A nanobody against a toxin from Alphaproteobacteria

The target was a toxin from Alphaproteobacteria, or possibly one domain of it: MKSIKYARQANADLEDITDYTARTWGAQQAKKYIREIRAQVASIANGDAVYQPLQVARSGMFKCRVNRHLVIFEQTNDEIRIIRILHEAMDVPRQITS

The starting nanobody, numbered sequentially along its chain, was: QVQLQESGGGLVQAGGSLRLSCAASGSVFIILEDDWDRQAPGKQRELVATIFEQGKSVYADSVKGRFTISRDNAKNTVYLQMNSLKPEDTAVYYCNAILRDSRGKLVDYWGQGTQVTVSS

This is the structural model for those sequences.
């Protein structure tokens, strides 16, 4: 099972998702949604998830959907590194290059 | 192989304060999320507060501004500071932890609950 590391911006993305969901739908929905995201990340690390190459990058980045968000990550033999967690409506190439 | 031990419950007068603790022991790898739920007699269990791995906290509207969840990672312990207590806060309080086990799977653990009684 690969180790999991979150980039600083991925942690900020999680905080933003938490805040928005809690303000809009309440604390219970925020708890549920964050658990779904973390469960999908664990599935990527275990090799149980289905994911696609991210076509806009040469670095071997991947995307994996969870509900209305995309988990953007890199991986090695030993590690996955979560780069961003972006809403499906966002312009992914623009969000990654900045 | 993880155990959650709750403490700090009891009887308190309205307007008073209590601090609940939930200590995790055993084969604890990474605690991703801790929360406190409560269940009053004849009511469904409801979420009170959650603290996430990165330290962000969310609260039920009924306790916002009065309760504070916090975590001491060195002790694997989560606290619920309850101020300005009301009779409506009377319930059994349960702690919950989401951990990543040695295989990387997310596992839920629950404590046995601690009684909080707020008298008028």

All structures and binding outcomes described here were computed rather than measured.

The first round made two replacements in the binder's CDR2, F to I at position 52 and V to Q at position 58. Once they were introduced, the nanobody became a weaker predicted binder. Neither it nor the starting design could be placed reliably on the target, so no contacts explained the loss. The starting design remained the running best.

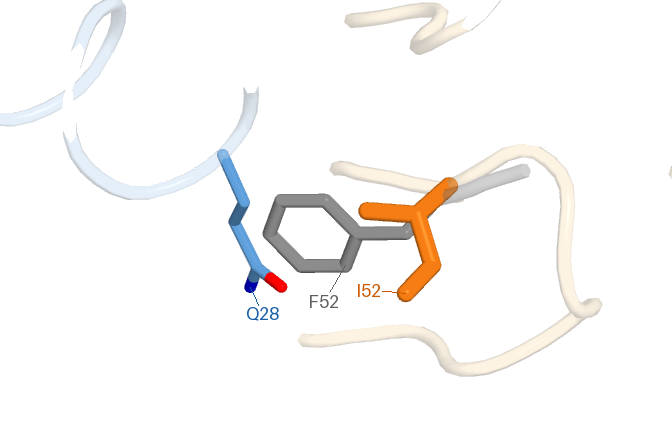
F to I at position 52 near target Q28, with the old binder laid onto the new pose; old side chains are gray, new ones orange and target residues blue. The close-ups each come from a single predicted structure, whose polar contacts are dashed; a bond that most other predictions lack is treated as absent in the text.

The outcome of Q to N at position 54, also in CDR2, was a predicted loss of binding. The amide side chain became shorter, but the binding geometry remained too uncertain to supply a reason. The replacement was dropped.

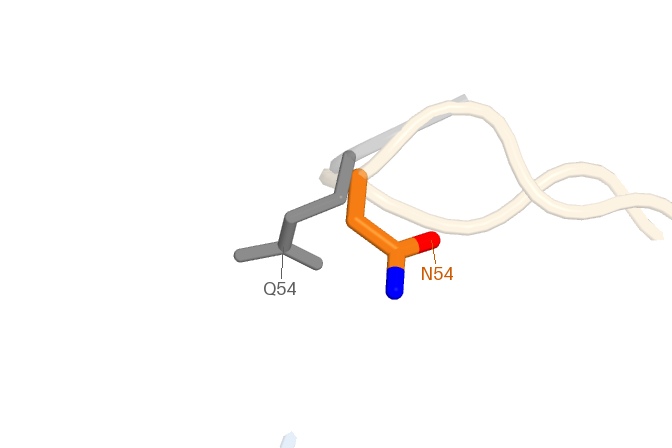
Q to N at position 54, with the old binder laid onto the new pose and no target residue close enough to draw.

With E to D at position 33 in CDR1, the binder's predicted hold tightened. A credible pose emerged, in which D33 formed a salt bridge with R38 on a target helix. Both acids carry the same charge, so the shorter, less flexible aspartate probably positioned that charge better. This design became the running best.

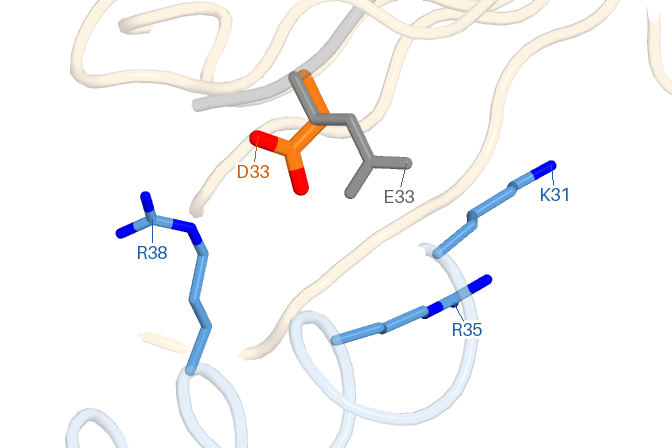
E to D at position 33, with target K31, R35 and R38.

Carrying L to V at position 106 in CDR3, the binder formed a modelled interaction that roughly matched that of the running best. Leucine had rested against target R38 and A39, whereas the shorter valine found no lasting contact. New links from binder D35 and N96 to target R35 may have compensated. L106 was retained.

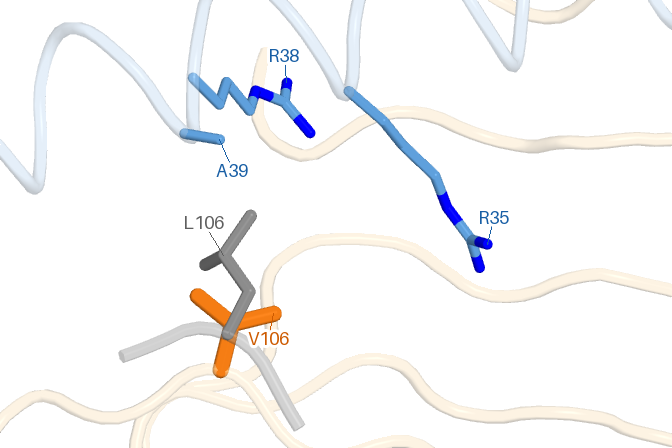
L to V at position 106, with target R35, R38 and A39.

Introducing I to F at position 98 in CDR3 greatly raised the predicted affinity. Isoleucine had only grazed target R35, but phenylalanine lay against it, as suits a flat ring beside an arginine. Binder D33 switched its salt bridge from R38 to R35, which also gained a salt bridge from D35 and a hydrogen bond from N96, while L106 lost contact with R38. The ring apparently helped organize the interface around R35, and it was carried forward.

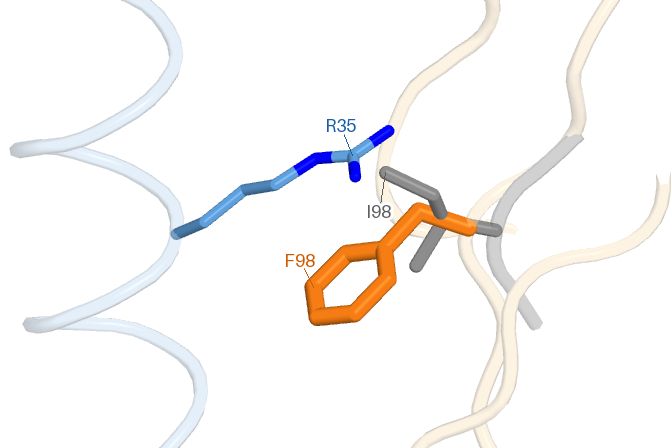
I to F at position 98, with target R35.

When D to Y at position 33 was swapped in, the nanobody ended up a far weaker predicted binder. Aspartate had paired with target R35, whereas the tyrosine variant had no dependable pose. A bulky, neutral ring was presumably a poor substitute for a compact acid. D33 stayed.

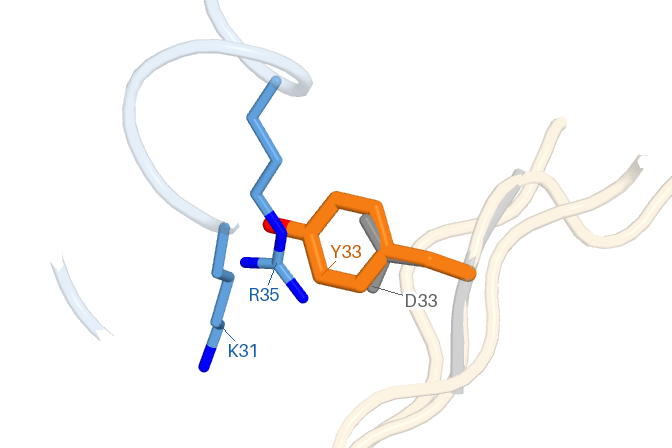
D to Y at position 33, laid onto the earlier design's pose, with target K31 and R35.

Once F to Q at position 98 was introduced, predicted binding became weaker. Glutamine still lay against target R35 and added a hydrogen bond to R38, which also engaged binder L32, D33 and L106. However, binder E53 and Q54 lost their links to R38, and R100 left target I4. The new polar contacts seemingly did not make up for these losses and the missing ring, so F98 was kept.

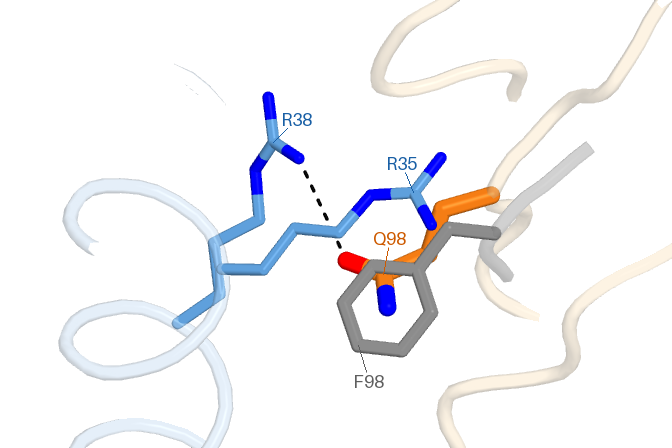
F to Q at position 98, with target R35 and R38.

The outcome of S to D at position 102 in CDR3 was no real change in predicted binding. Either residue merely brushed target M1, so the added charge seemed to have little to act on. The running best stood.

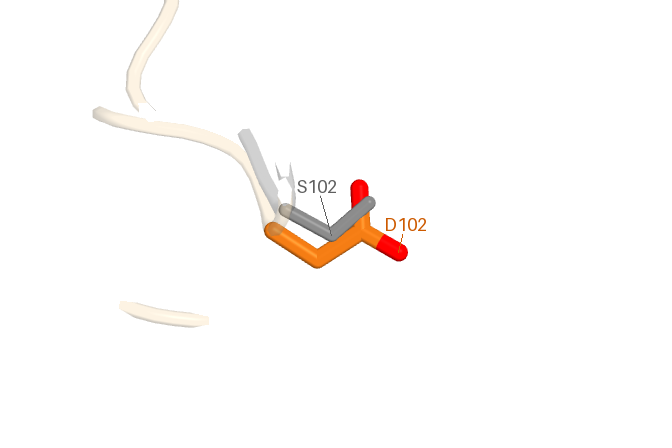
S to D at position 102, with no target residue close enough to draw.

With D to S at position 33 and G to R at position 104 in CDR3, the predicted hold loosened greatly. D33 had formed its salt bridge with target R35, and the G104 backbone a hydrogen bond with target N46, but the variant could not be placed reliably. Losing the acid or crowding the loop with arginine could each have been responsible. Both replacements were discarded.

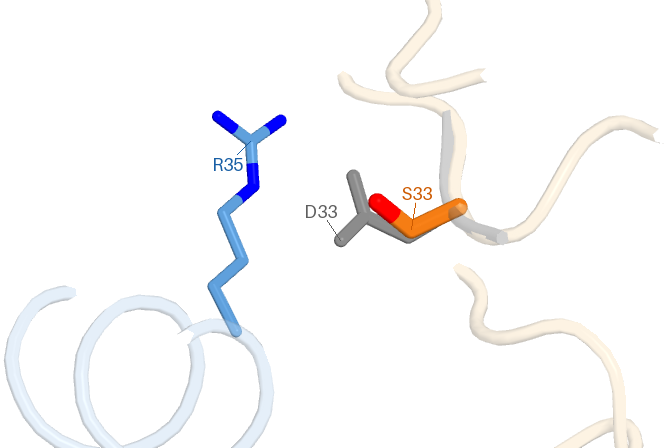
D to S at position 33, laid onto the earlier design's pose, with target R35.

Carrying E to D at position 53 and Q to T at position 54, the binder formed a stronger modelled interaction than the running best. D53 preserved the salt bridge with target R38. T54 gave up glutamine's hydrogen bond to R38 and settled against target E15, while binder K56 gained packing against E15 and D19. The shorter side chains may have seated CDR2 more snugly on that helix, although neither could be credited alone. Both were carried forward.

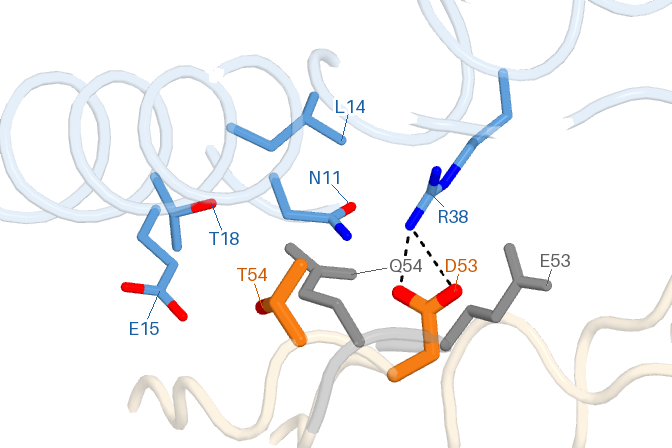
E to D at position 53 and Q to T at position 54, with target N11, L14, E15, T18 and R38.

Introducing F to G at position 29 in CDR1 left the predicted affinity about the same. Neither residue made sustained contact with the target, which probably explained why a whole ring was dispensable. Binder L106 regained contact with target R38 without evident benefit, and F29 was retained.

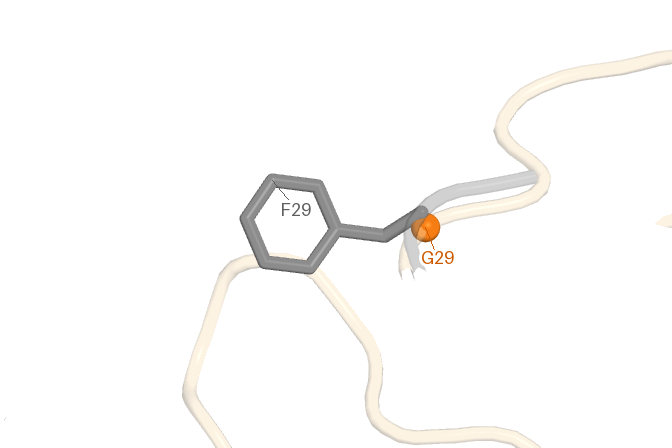
F to G at position 29, with no target residue close enough to draw.

When T to S at position 54 and K to G at position 56 were swapped into CDR2, the nanobody ended up a weaker predicted binder. Serine only skimmed target N11, E15 and R38, and glycine gave up lysine's packing on E15 and D19 and its salt bridge with D19. Binder R100 gained contacts with target M1, K2 and N46, but these apparently could not offset the thinner CDR2 surface. The pair was dropped.

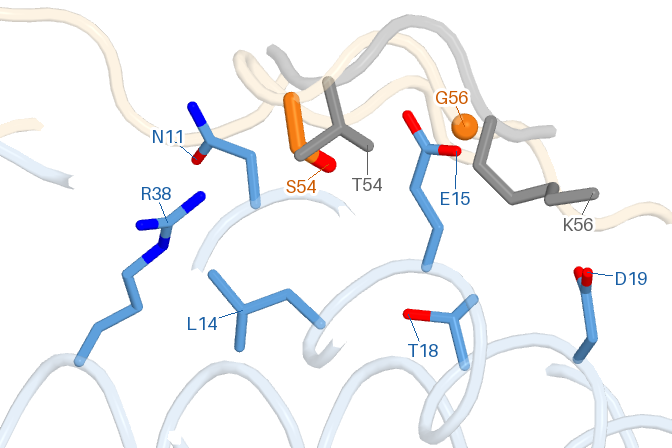
T to S at position 54 and K to G at position 56, with target N11, L14, E15, T18, D19 and R38.

Once R to G at position 103 in CDR3 was introduced, predicted binding became neither tighter nor weaker. Both residues had only glancing contact with target M1, suggesting that the arginine contributed little. The running best was unchanged.

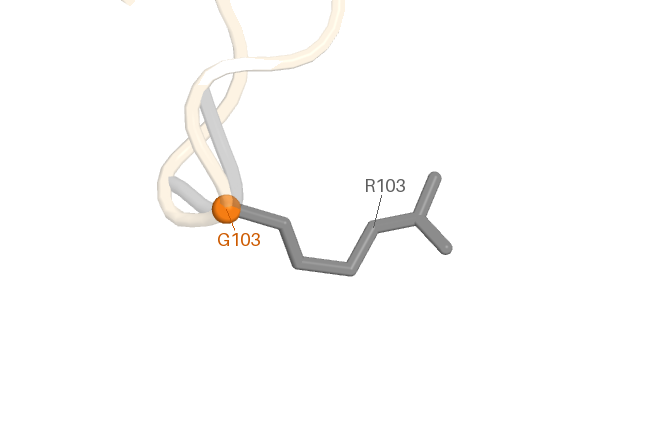
R to G at position 103, with no target residue close enough to draw.

The outcome of R to M at position 100 in CDR3 was no appreciable change in predicted binding. Arginine had leaned on target I4, and methionine leaned on M1 instead. One packing contact seemed to serve as well as the other, with no need for a charge. R100 stayed.

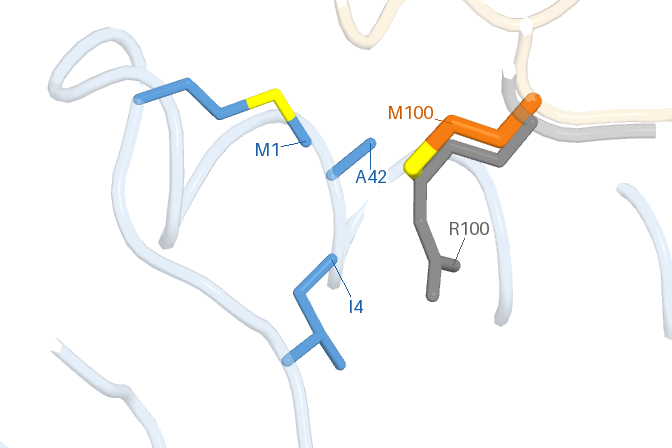
R to M at position 100, with target M1, I4 and A42.

With F to Y at position 98 and R to F at position 100, the predicted hold was essentially unchanged. Tyrosine kept a ring against target R35, while F100 traded I4 for M1 and A42. Binder D37 gained a salt bridge, and N96 a hydrogen bond, with target K31. The contacts did not reveal why these additions brought no gain, and the pair was not adopted.

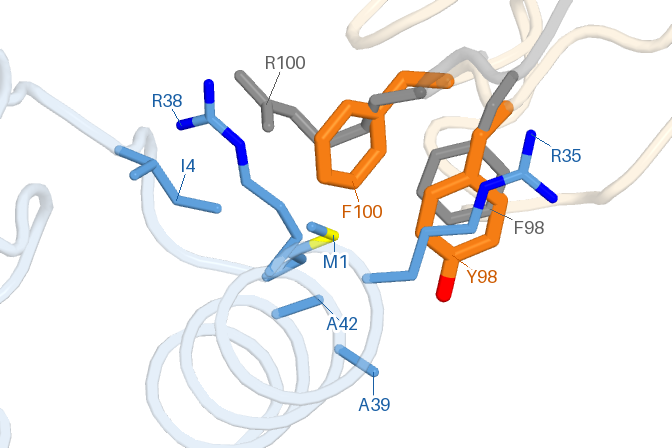
F to Y at position 98 and R to F at position 100, with target M1, I4, R35, R38, A39 and A42.

Carrying K to V at position 56, the binder formed a modelled interaction about equal to that of the running best. Valine lost the salt bridge with target D19 but still lay against E15 and reached T18. Together with the earlier glycine variant, this suggested that packing mattered more here than charge. K56 was retained.

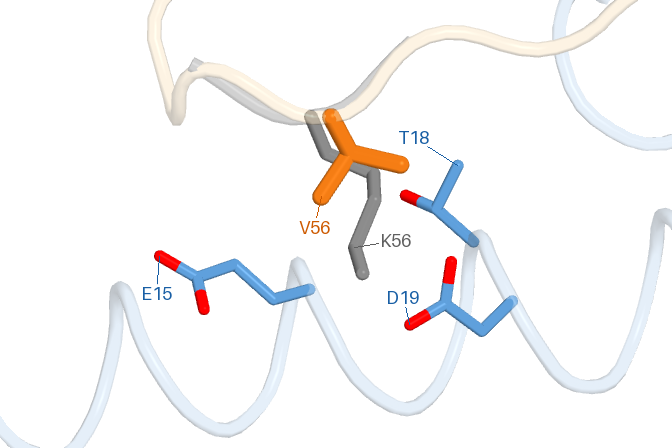
K to V at position 56, with target E15, T18 and D19.

The best design overall combined E to D at positions 33 and 53, Q to T at position 54 and I to F at position 98. It had a confidently modelled interface and was predicted to bind far better than the starting design.

Its sequence was: QVQLQESGGGLVQAGGSLRLSCAASGSVFIILDDDWDRQAPGKQRELVATIFDTGKSVYADSVKGRFTISRDNAKNTVYLQMNSLKPEDTAVYYCNAFLRDSRGKLVDYWGQGTQVTVSS

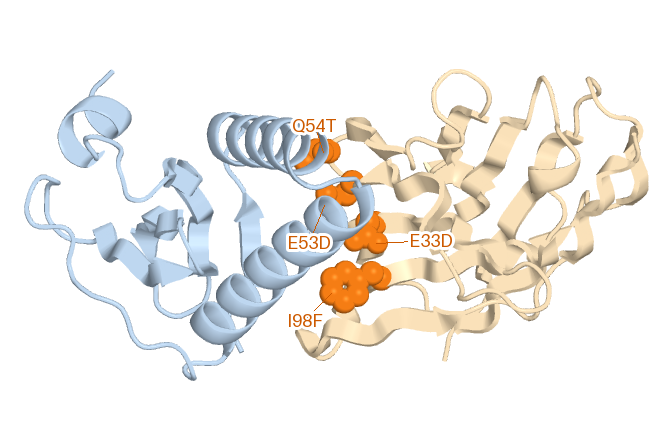
The whole final complex, with the target pale blue, the binder pale orange and the side chains that differ from the start as orange spheres.

The predictions favored a binder that met the target's basic helical face with acids and an aromatic ring. Target R35 was the center, pairing with binder D33, D35 and D108, hydrogen bonding to N96 and lying against F98. Binder D35 also paired with target K31, and D53 with R38. Around them, binder L32, L47, F52, V58 and L106 supplied hydrophobic packing, while T54 and K56 covered target E15 and D19.

The clearest predicted preferences were for aspartate at binder position 33, an aromatic ring at 98, and enough side chain at 54 and 56 to pack against the target, with a short acid at 53 alongside. Positions 29, 100, 102, 103 and 106 tolerated the replacements tried. The predictions argued against giving up the aspartate at 33, exchanging the ring at 98 for an aliphatic or amide side chain, and trimming 54 and 56 together.